Q: The target is a bacterial addiction module toxin of the HicA family.

Target sequence: MNAKEILKILKRNGFYEVRQTGSHIRLSNGIKNTTVAYHGKKDIPIRTVKSIEKQTGVKLIGKQQII

Starting nanobody: QVQLQESGGGLVQPGGSLRLSCAASGFTFSKNVMYWVRQAPEKGLEWVSTIDPNGGSAYYKDSVKGRFTVSRDNAKNTLYLQMNSLKPEDAAQYYCAKDKYDHYYYDYDGEGRTYRGQGTQVTVSS

Backbone model:
Amino acid sequence: MNAKEILKILKRNGFYEVRQTGSHIRLSNGIKNTTVAYHGKKDIPIRTVKSIEKQTGVKLIGKQQII
Amino acid sequence: QVQLQESGGGLVQPGGSLRLSCAASGFTFSKNVMYWVRQAPEKGLEWVSTIDPNGGSAYYKDSVKGRFTVSRDNAKNTLYLQMNSLKPEDAAQYYCAKDKYDHYYYDYDGEGRTYRGQGTQVTVSS
């Protein structure tokens, strides 16, 4: 999954973009924060996606079903 | 100095309603995303709702969608949470929150730094 898909799911779960520094977008929901590196449509490594899940508590892996 | 003051909590029966208010000062309210968060006894903080600076978009925790409505009045520097159909699991101390936008405050340590008020207690009797 790419950065655009992750950002969409995070925003739906209350995360708001509070800062962008270069390609790095910082998001917050008032309790937790994460950073998403925007590199166009390239897939983000699964290890990085899992780190974002841990930081935010938002399920990302398995949320995007095949349609 | 940023100040946030929540009010409007109380005791209600299941299915009841409450409207929370958050009076804000010490920052430009209309330029800030605002949040409602809550904490039940012996539990961590839980995100409830997010509202963008102009009130155009609002987001909710799944368990409160359709029951809670966040709103803001930027002319009065006030954030609101209308809570309908309250359930025992909604009982908590409720806080409004804002992020610090200062670049130097976000030091890349992964910990969010937010301002919150003292909170207001919502109790739902069984």
């Amino acid at each position: 999954m790419n950065a655009k898909e992750i950002l969409k799911i995070l925003k739906r779960n209350g995360f708001y973009e509070v800062r962008q520094t270069g390609s790095h977008i910082r998001l917050s929901n008032g309790i937790k924060n994460t950073t998403v590196a925007y590199h166009g449509k390239k897939d983000i490594p699964i290890r990085t996606v899992k780190s974002i899940e841990k930081q935010t508590g938002v399920k990302l892996i398995g949320k995007q079903q095949i349609i | 100095q940023v100040q946030l003051q929540e009010s409007g909590g109380g005791l209600v029966q299941p299915g009841g309603s409450l409207r929370l208010s958050c009076a804000a000062s010490g920052f430009t309210f209309s330029k800030n995303v605002m949040y409602w968060v809550r904490q039940a006894p012996e539990k961590g903080l839980e995100w409830v709702s997010t509202i963008d600076p102009n009130g155009g978009s609002a987001y909710y925790k799944d368990s409160v969608k359709g029951r809670f409505t966040v709103s803001r009045d930027n002319a009065k520097n006030t954030l609101y949470l209308q809570m309908n159909s309250l359930k025992p699991e909604d009982a908590a101390q409720y806080y409004c929150a804002k992020d610090k936008y200062d670049h130097y405050y976000y030091d890349y340590d992964g910990e969010g730094r937010t301002y919150r008020g003292q909170g207001t207690q919502v109790t739902v009797s069984s």

Where is the site?

A: The nanobody covers target strand residues Tyr16, Val18 and Ser28, loop residues Gly14 and Asn29 to Ile31, and a helix around Lys11. All structures and outcomes here come from computation, not measurement.

Q: The starting nanobody is our baseline, and the first step is p.Ala97Gly/p.Tyr106Phe in its CDR3. Ala97 grazes target Gly30, and Tyr106 grazes target Val18, Arg19, Arg26 and Asn33. What happens?

A: The variant is predicted to bind more weakly. No reliable pose emerges, so contacts cannot explain why.

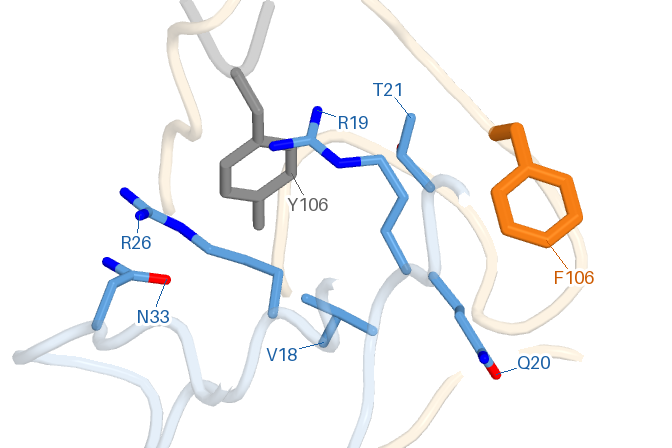
The p.Tyr106Phe edit near target Val18, Arg19, Arg26 and Asn33, with the old side chain gray, the new orange and target residues blue. In every panel, a dashed line is a polar contact in that particular model; some don't hold up in repeat predictions, and the text doesn't count them.

Q: What about p.Thr50Tyr/p.Gly112Leu? Thr50 in CDR2 hydrogen-bonds to the target's Gly14 backbone, while Gly112 in CDR3 brushes target Ile31 and Asn33.

A: This is expected to reduce affinity greatly. The pose is uncertain, but either larger side chain might crowd the interface.

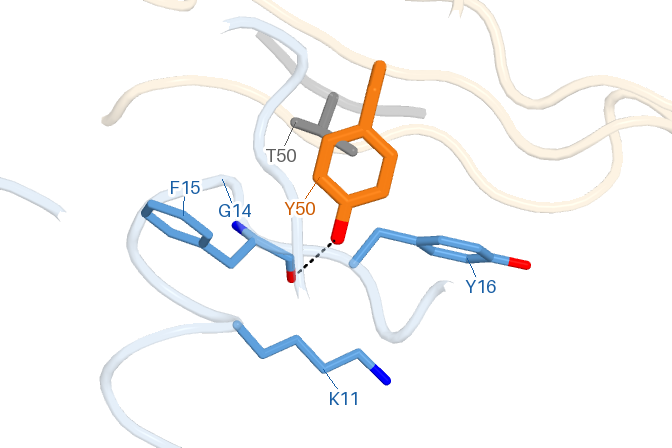
The p.Thr50Tyr edit beside target Lys11, Gly14, Phe15 and Tyr16.

Q: And p.Tyr108Asp, at a CDR3 position with no lasting target contact?

A: It is predicted to bind more weakly. With no dependable pose, the cause is unclear.

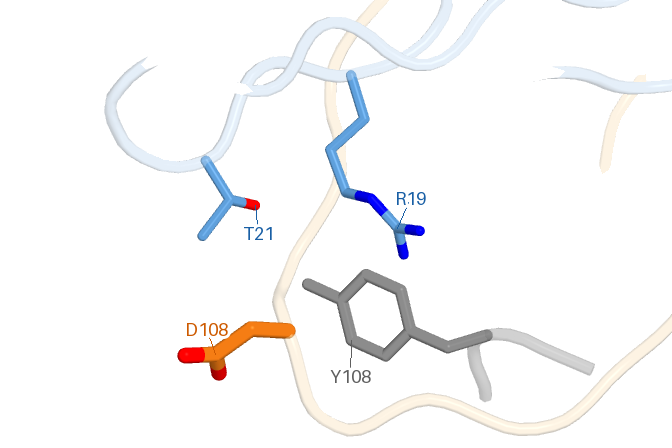
The p.Tyr108Asp edit with target Arg19 and Thr21.

Q: Asp99 in CDR3 hydrogen-bonds to target Ser28. What does p.Asp99Gly do?

A: It is expected to reduce affinity sharply. The placement is unresolved, though glycine presumably forfeits that bond and leaves a gap.

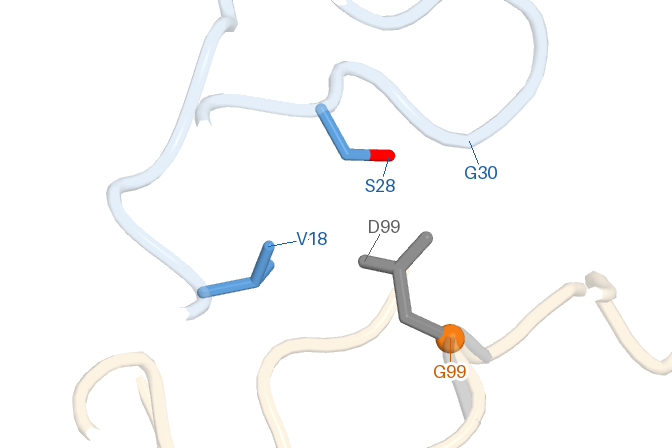
The p.Asp99Gly edit near target Val18, Ser28 and Gly30.

Q: Next is p.Gly110His/p.Gly112Ala. Gly110 skims target Arg26 and Asn33, and Gly112 skims target Ile31 and Asn33.

A: This design is predicted to bind more tightly and becomes the baseline. His110 has no persistent contact and Ala112 only brushes target Arg26 and Asn33, so contacts explain little. Replacing flexible glycines may steady CDR3, but neither edit can be credited alone.

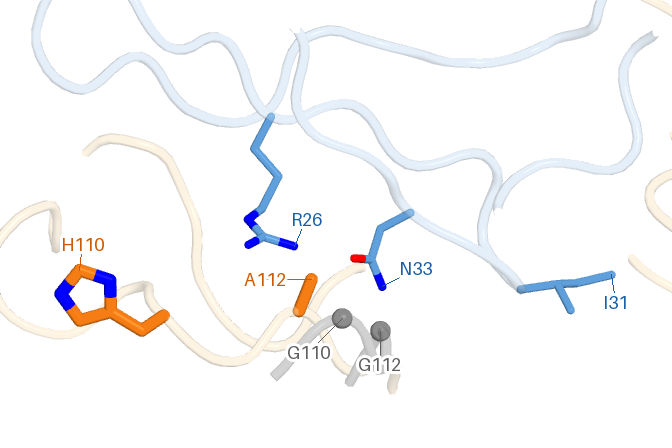
The p.Gly110His/p.Gly112Ala edits with target Arg26, Ile31 and Asn33.

Q: How about p.Tyr59Trp/p.His103Phe? Tyr59 in CDR2 rests against target Lys11; His103 in CDR3 has no regular partner.

A: The pair is expected to reduce affinity substantially. No trustworthy pose results; tryptophan may be too bulky beside the helix, though either edit could be responsible.

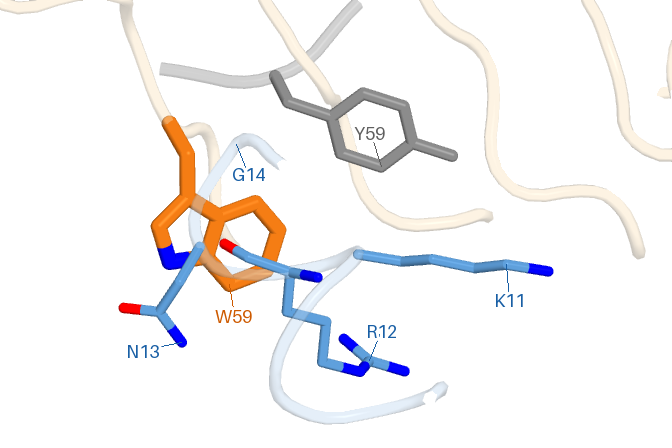
The p.Tyr59Trp edit beside target Lys11 to Gly14.

Q: With p.Asp99Lys/p.Thr114Ser, the residues replaced are Asp99, bonded to target Ser28, and CDR3's Thr114, lying against target Gly30. The result?

A: The nanobody is predicted to bind far more weakly, with no settled pose. A long, positive lysine may fit poorly, and serine lacks a methyl group that could aid packing.

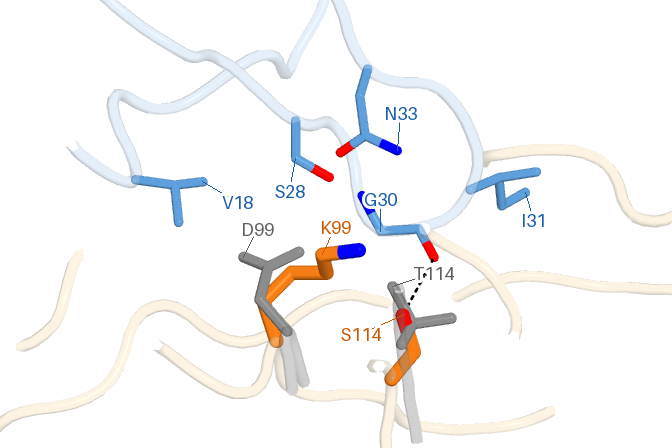
The p.Asp99Lys/p.Thr114Ser edits near target Val18, Ser28 and Gly30.

Q: Now p.Tyr35Glu/p.Pro53Tyr. Tyr35 in CDR1 lies along target Ser28 to Gly30, hydrogen-bonding to the Ser28 backbone. Pro53 in CDR2 meets target Tyr16.

A: Together these are expected to reduce affinity greatly. The geometry is uncertain, but glutamate probably cannot replace the ring's broad packing, and losing proline may also matter.

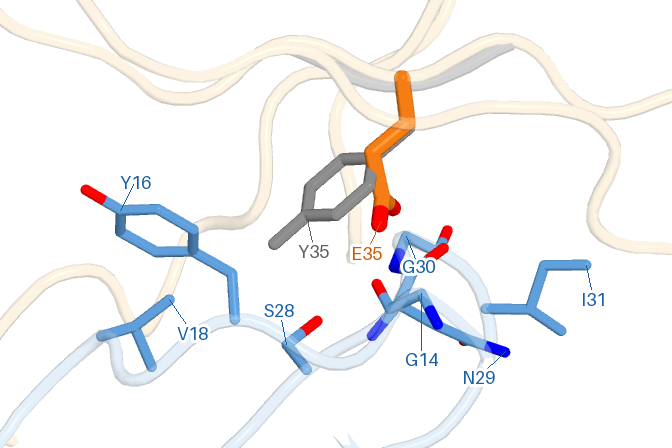
The p.Tyr35Glu edit with target Tyr16 and Ser28 to Ile31.

Q: What of p.Asp99Leu, again replacing the hydrogen-bond partner of target Ser28?

A: It is predicted to bind far more tightly, and the edit joins the baseline. Leu99 nestles against target Val18 and Ser28, while binder Glu111 gains packing with target Lys32, and binder Ala112 with target Gly30. Leucine likely suits the nonpolar valine and avoids the cost of burying a charge.

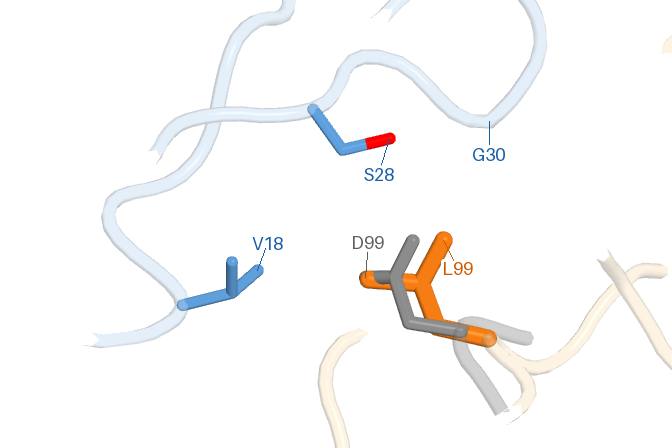
The p.Asp99Leu edit near target Val18, Ser28 and Gly30.

Q: The next step is p.Thr50Val/p.Pro53Tyr. Thr50 bonds to the target's Gly14 backbone, and Pro53 touches target Tyr16.

A: That is expected to reduce affinity markedly. Val50 contacts target Gly14 and Tyr16 without the hydrogen bond, and Tyr53 finds no stable partner. The pose shifts, costing binder Tyr35 its packing with target Ser28, and binder Leu99 its packing with target Val18. The missing hydroxyl, the added bulk or both may be responsible.

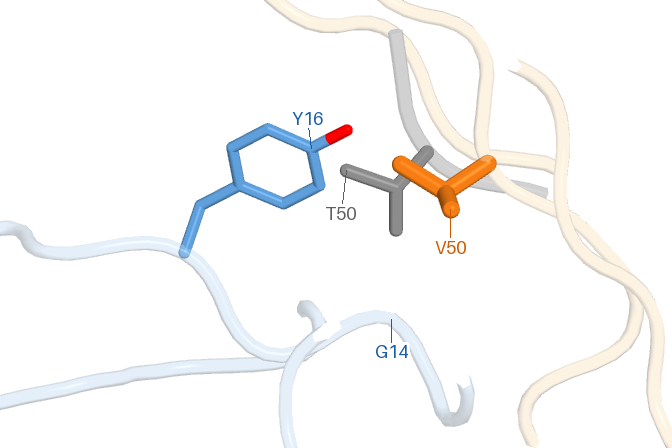
The p.Thr50Val edit beside target Gly14 and Tyr16.

Q: And p.His103Tyr/p.Asp107Ile? In this baseline, His103 has a backbone hydrogen bond with target Arg19. Asp107 forms a salt bridge with that arginine and a backbone hydrogen bond with target Arg26.

A: The variant is predicted to bind much more weakly. Tyr103 keeps no steady contact, and Ile107 only grazes target Arg26 and Thr35. Binder Asp109 loses its bond to target Asn33, and binder Glu111 its packing and salt bridge with target Lys32. Removing a charged anchor may loosen the loop.

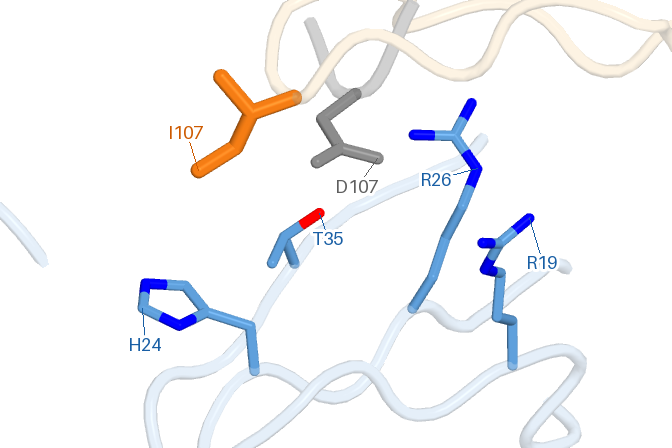
The p.Asp107Ile edit with target Arg19, His24, Arg26 and Thr35.

Q: Val33 in CDR1 leans on target Tyr16, which Asp52 in CDR2 just reaches. What follows from p.Val33Met/p.Asp52Ser?

A: The edits are expected to reduce affinity considerably. Met33 still meets target Tyr16, while Ser52 has no consistent contact. Binder Trp47 gains target Ile31, but binder Tyr35 and Pro53 lose their packing with target Ser28 and Tyr16, respectively. The longer methionine may displace its neighbours.

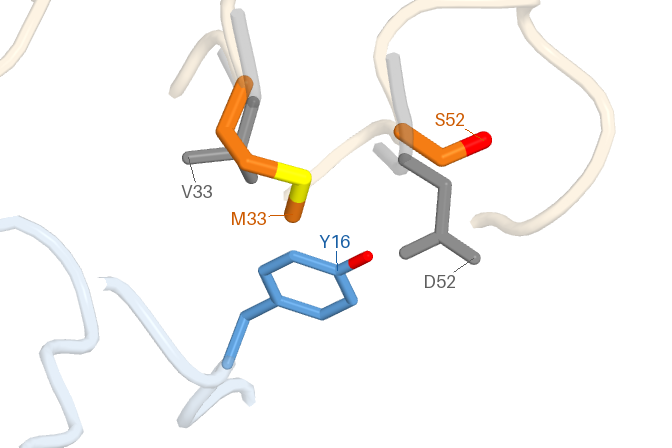
The p.Val33Met/p.Asp52Ser edits beside target Tyr16.

Q: Ala112 sits against target Gly30 and Ile31, bonding backbone to backbone with the latter. How does p.Ala112Asp fare?

A: It is predicted to bind far more weakly. Asp112 forms a salt bridge with target Arg26 and touches Asn33, but backbone hydrogen bonds vanish from binder Asp109 to both, and from binder His110 to target Asn33. The new charge pair seems to pull CDR3 out of register.

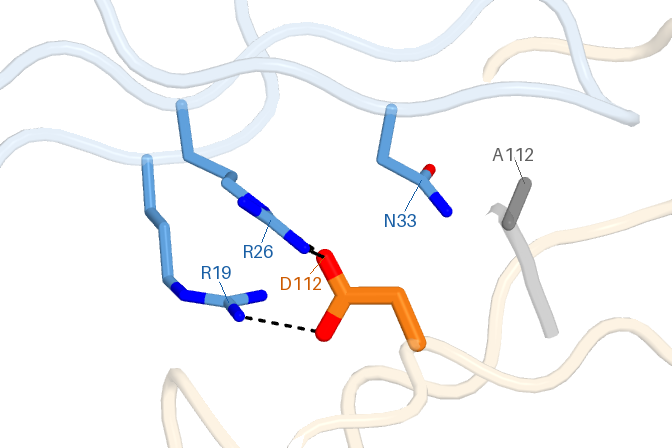
The p.Ala112Asp edit with target Arg19, Arg26 and Asn33.

Q: What about p.Leu99Phe, where leucine contacts target Val18 and Ser28?

A: It is expected to reduce affinity steeply. No reliable pose is available, but the rigid ring is plausibly too large.

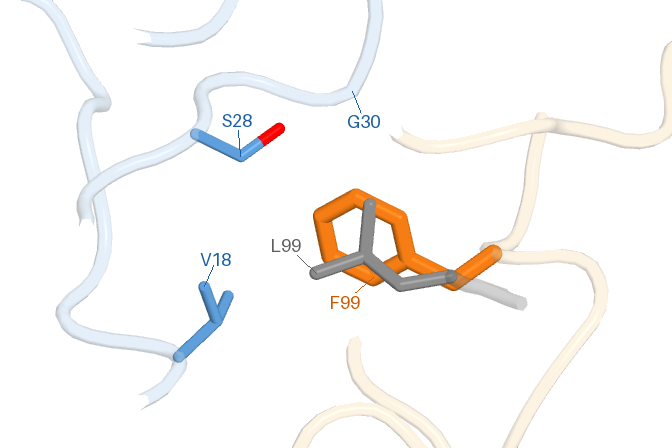
The p.Leu99Phe edit near target Val18, Ser28 and Gly30.

Q: And p.Tyr59Phe/p.Leu99Gly? Tyr59 now lies against target Lys11 and Arg12, and Leu99 against target Val18 and Ser28.

A: This design is predicted to bind much more weakly, and its placement is uncertain. Losing leucine's packing is a likely cause, although the tyrosine hydroxyl may count too.

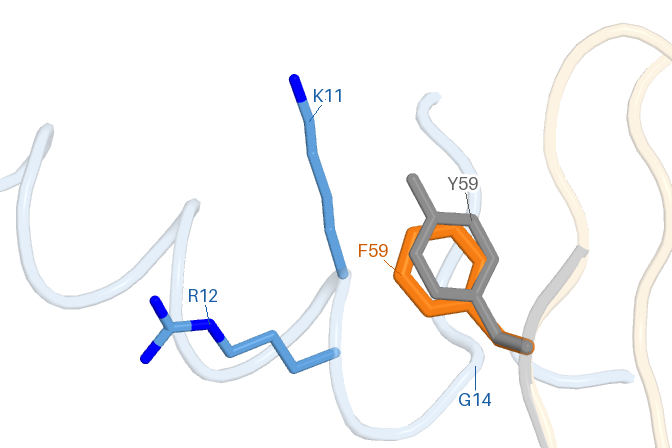
The p.Tyr59Phe edit beside target Lys11, Arg12 and Gly14.

Q: Consider p.Ala112Leu/p.Thr114Pro. Both original residues touch target Gly30, and Ala112 also bonds with target Ile31.

A: The combination is expected to reduce affinity greatly. Leu112 moves onto target Val18, Arg26 and Asn33, and Pro114 scarcely reaches target Gly30. Binder Tyr108 engages target Arg26, but binder Asp109 loses its backbone bonds with target Arg26 and Asn33, as does binder His110 with Asn33. Either edit may reshape the loop.

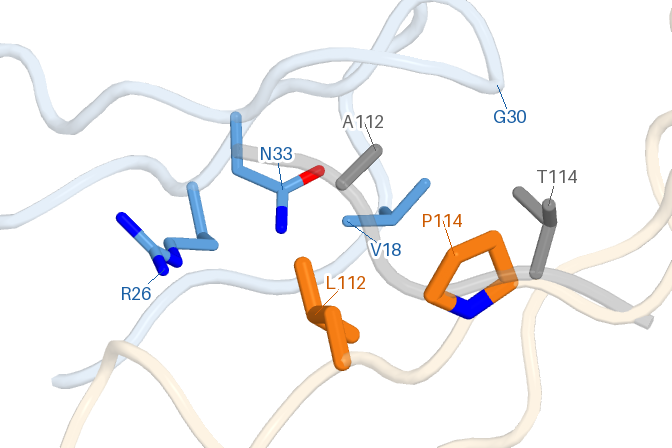
The p.Ala112Leu/p.Thr114Pro edits with target Val18, Arg26, Gly30 and Asn33.

Q: Which design is best overall?

A: The one carrying p.Asp99Leu/p.Gly110His/p.Gly112Ala. It is predicted to bind far more tightly than the start, with a confidently modelled interface.

Its sequence: QVQLQESGGGLVQPGGSLRLSCAASGFTFSKNVMYWVRQAPEKGLEWVSTIDPNGGSAYYKDSVKGRFTVSRDNAKNTLYLQMNSLKPEDAAQYYCAKLKYDHYYYDYDHEARTYRGQGTQVTVSS

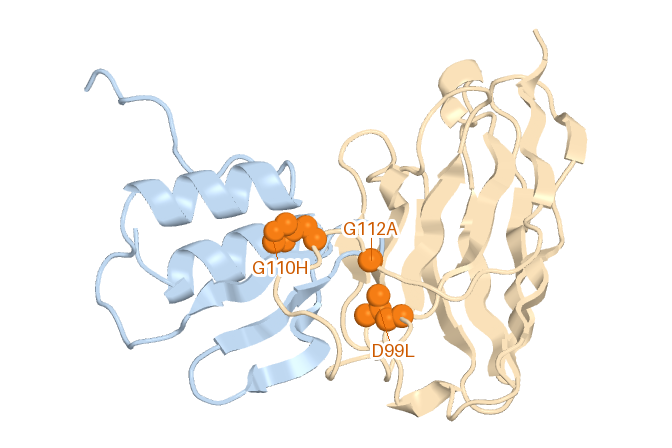
The final complex, with the target pale blue, the binder pale orange and side chains that differ from the start as orange spheres.

Q: What does this target want from a binder?

A: The predictions favor a medium-sized nonpolar side chain at binder position 99, facing target Val18 and Ser28: leucine rather than aspartate, glycine or phenylalanine. They favor His110 with a small Ala112, in a CDR3 that makes backbone hydrogen bonds with target Arg26, Ile31 and Asn33, and whose acidic Asp107 and Glu111 pair with target Arg19 and Lys32.

Elsewhere, they favor keeping the binder's compact Val33 and Pro53 against target Tyr16, its Thr50 hydroxyl at target Gly14, its Thr114 at target Gly30, and its nonpolar Val37 and Leu45 around target Ile31. The binder's aromatic Tyr35, Trp47 and Tyr59 cover the target's loops and helix. These preferences are less certain, resting on paired edits or contacts alone.

The predictions argue against aspartate at binder position 112, probably against bulk there too, and against gaining a new contact at the expense of CDR3's backbone hydrogen bonds.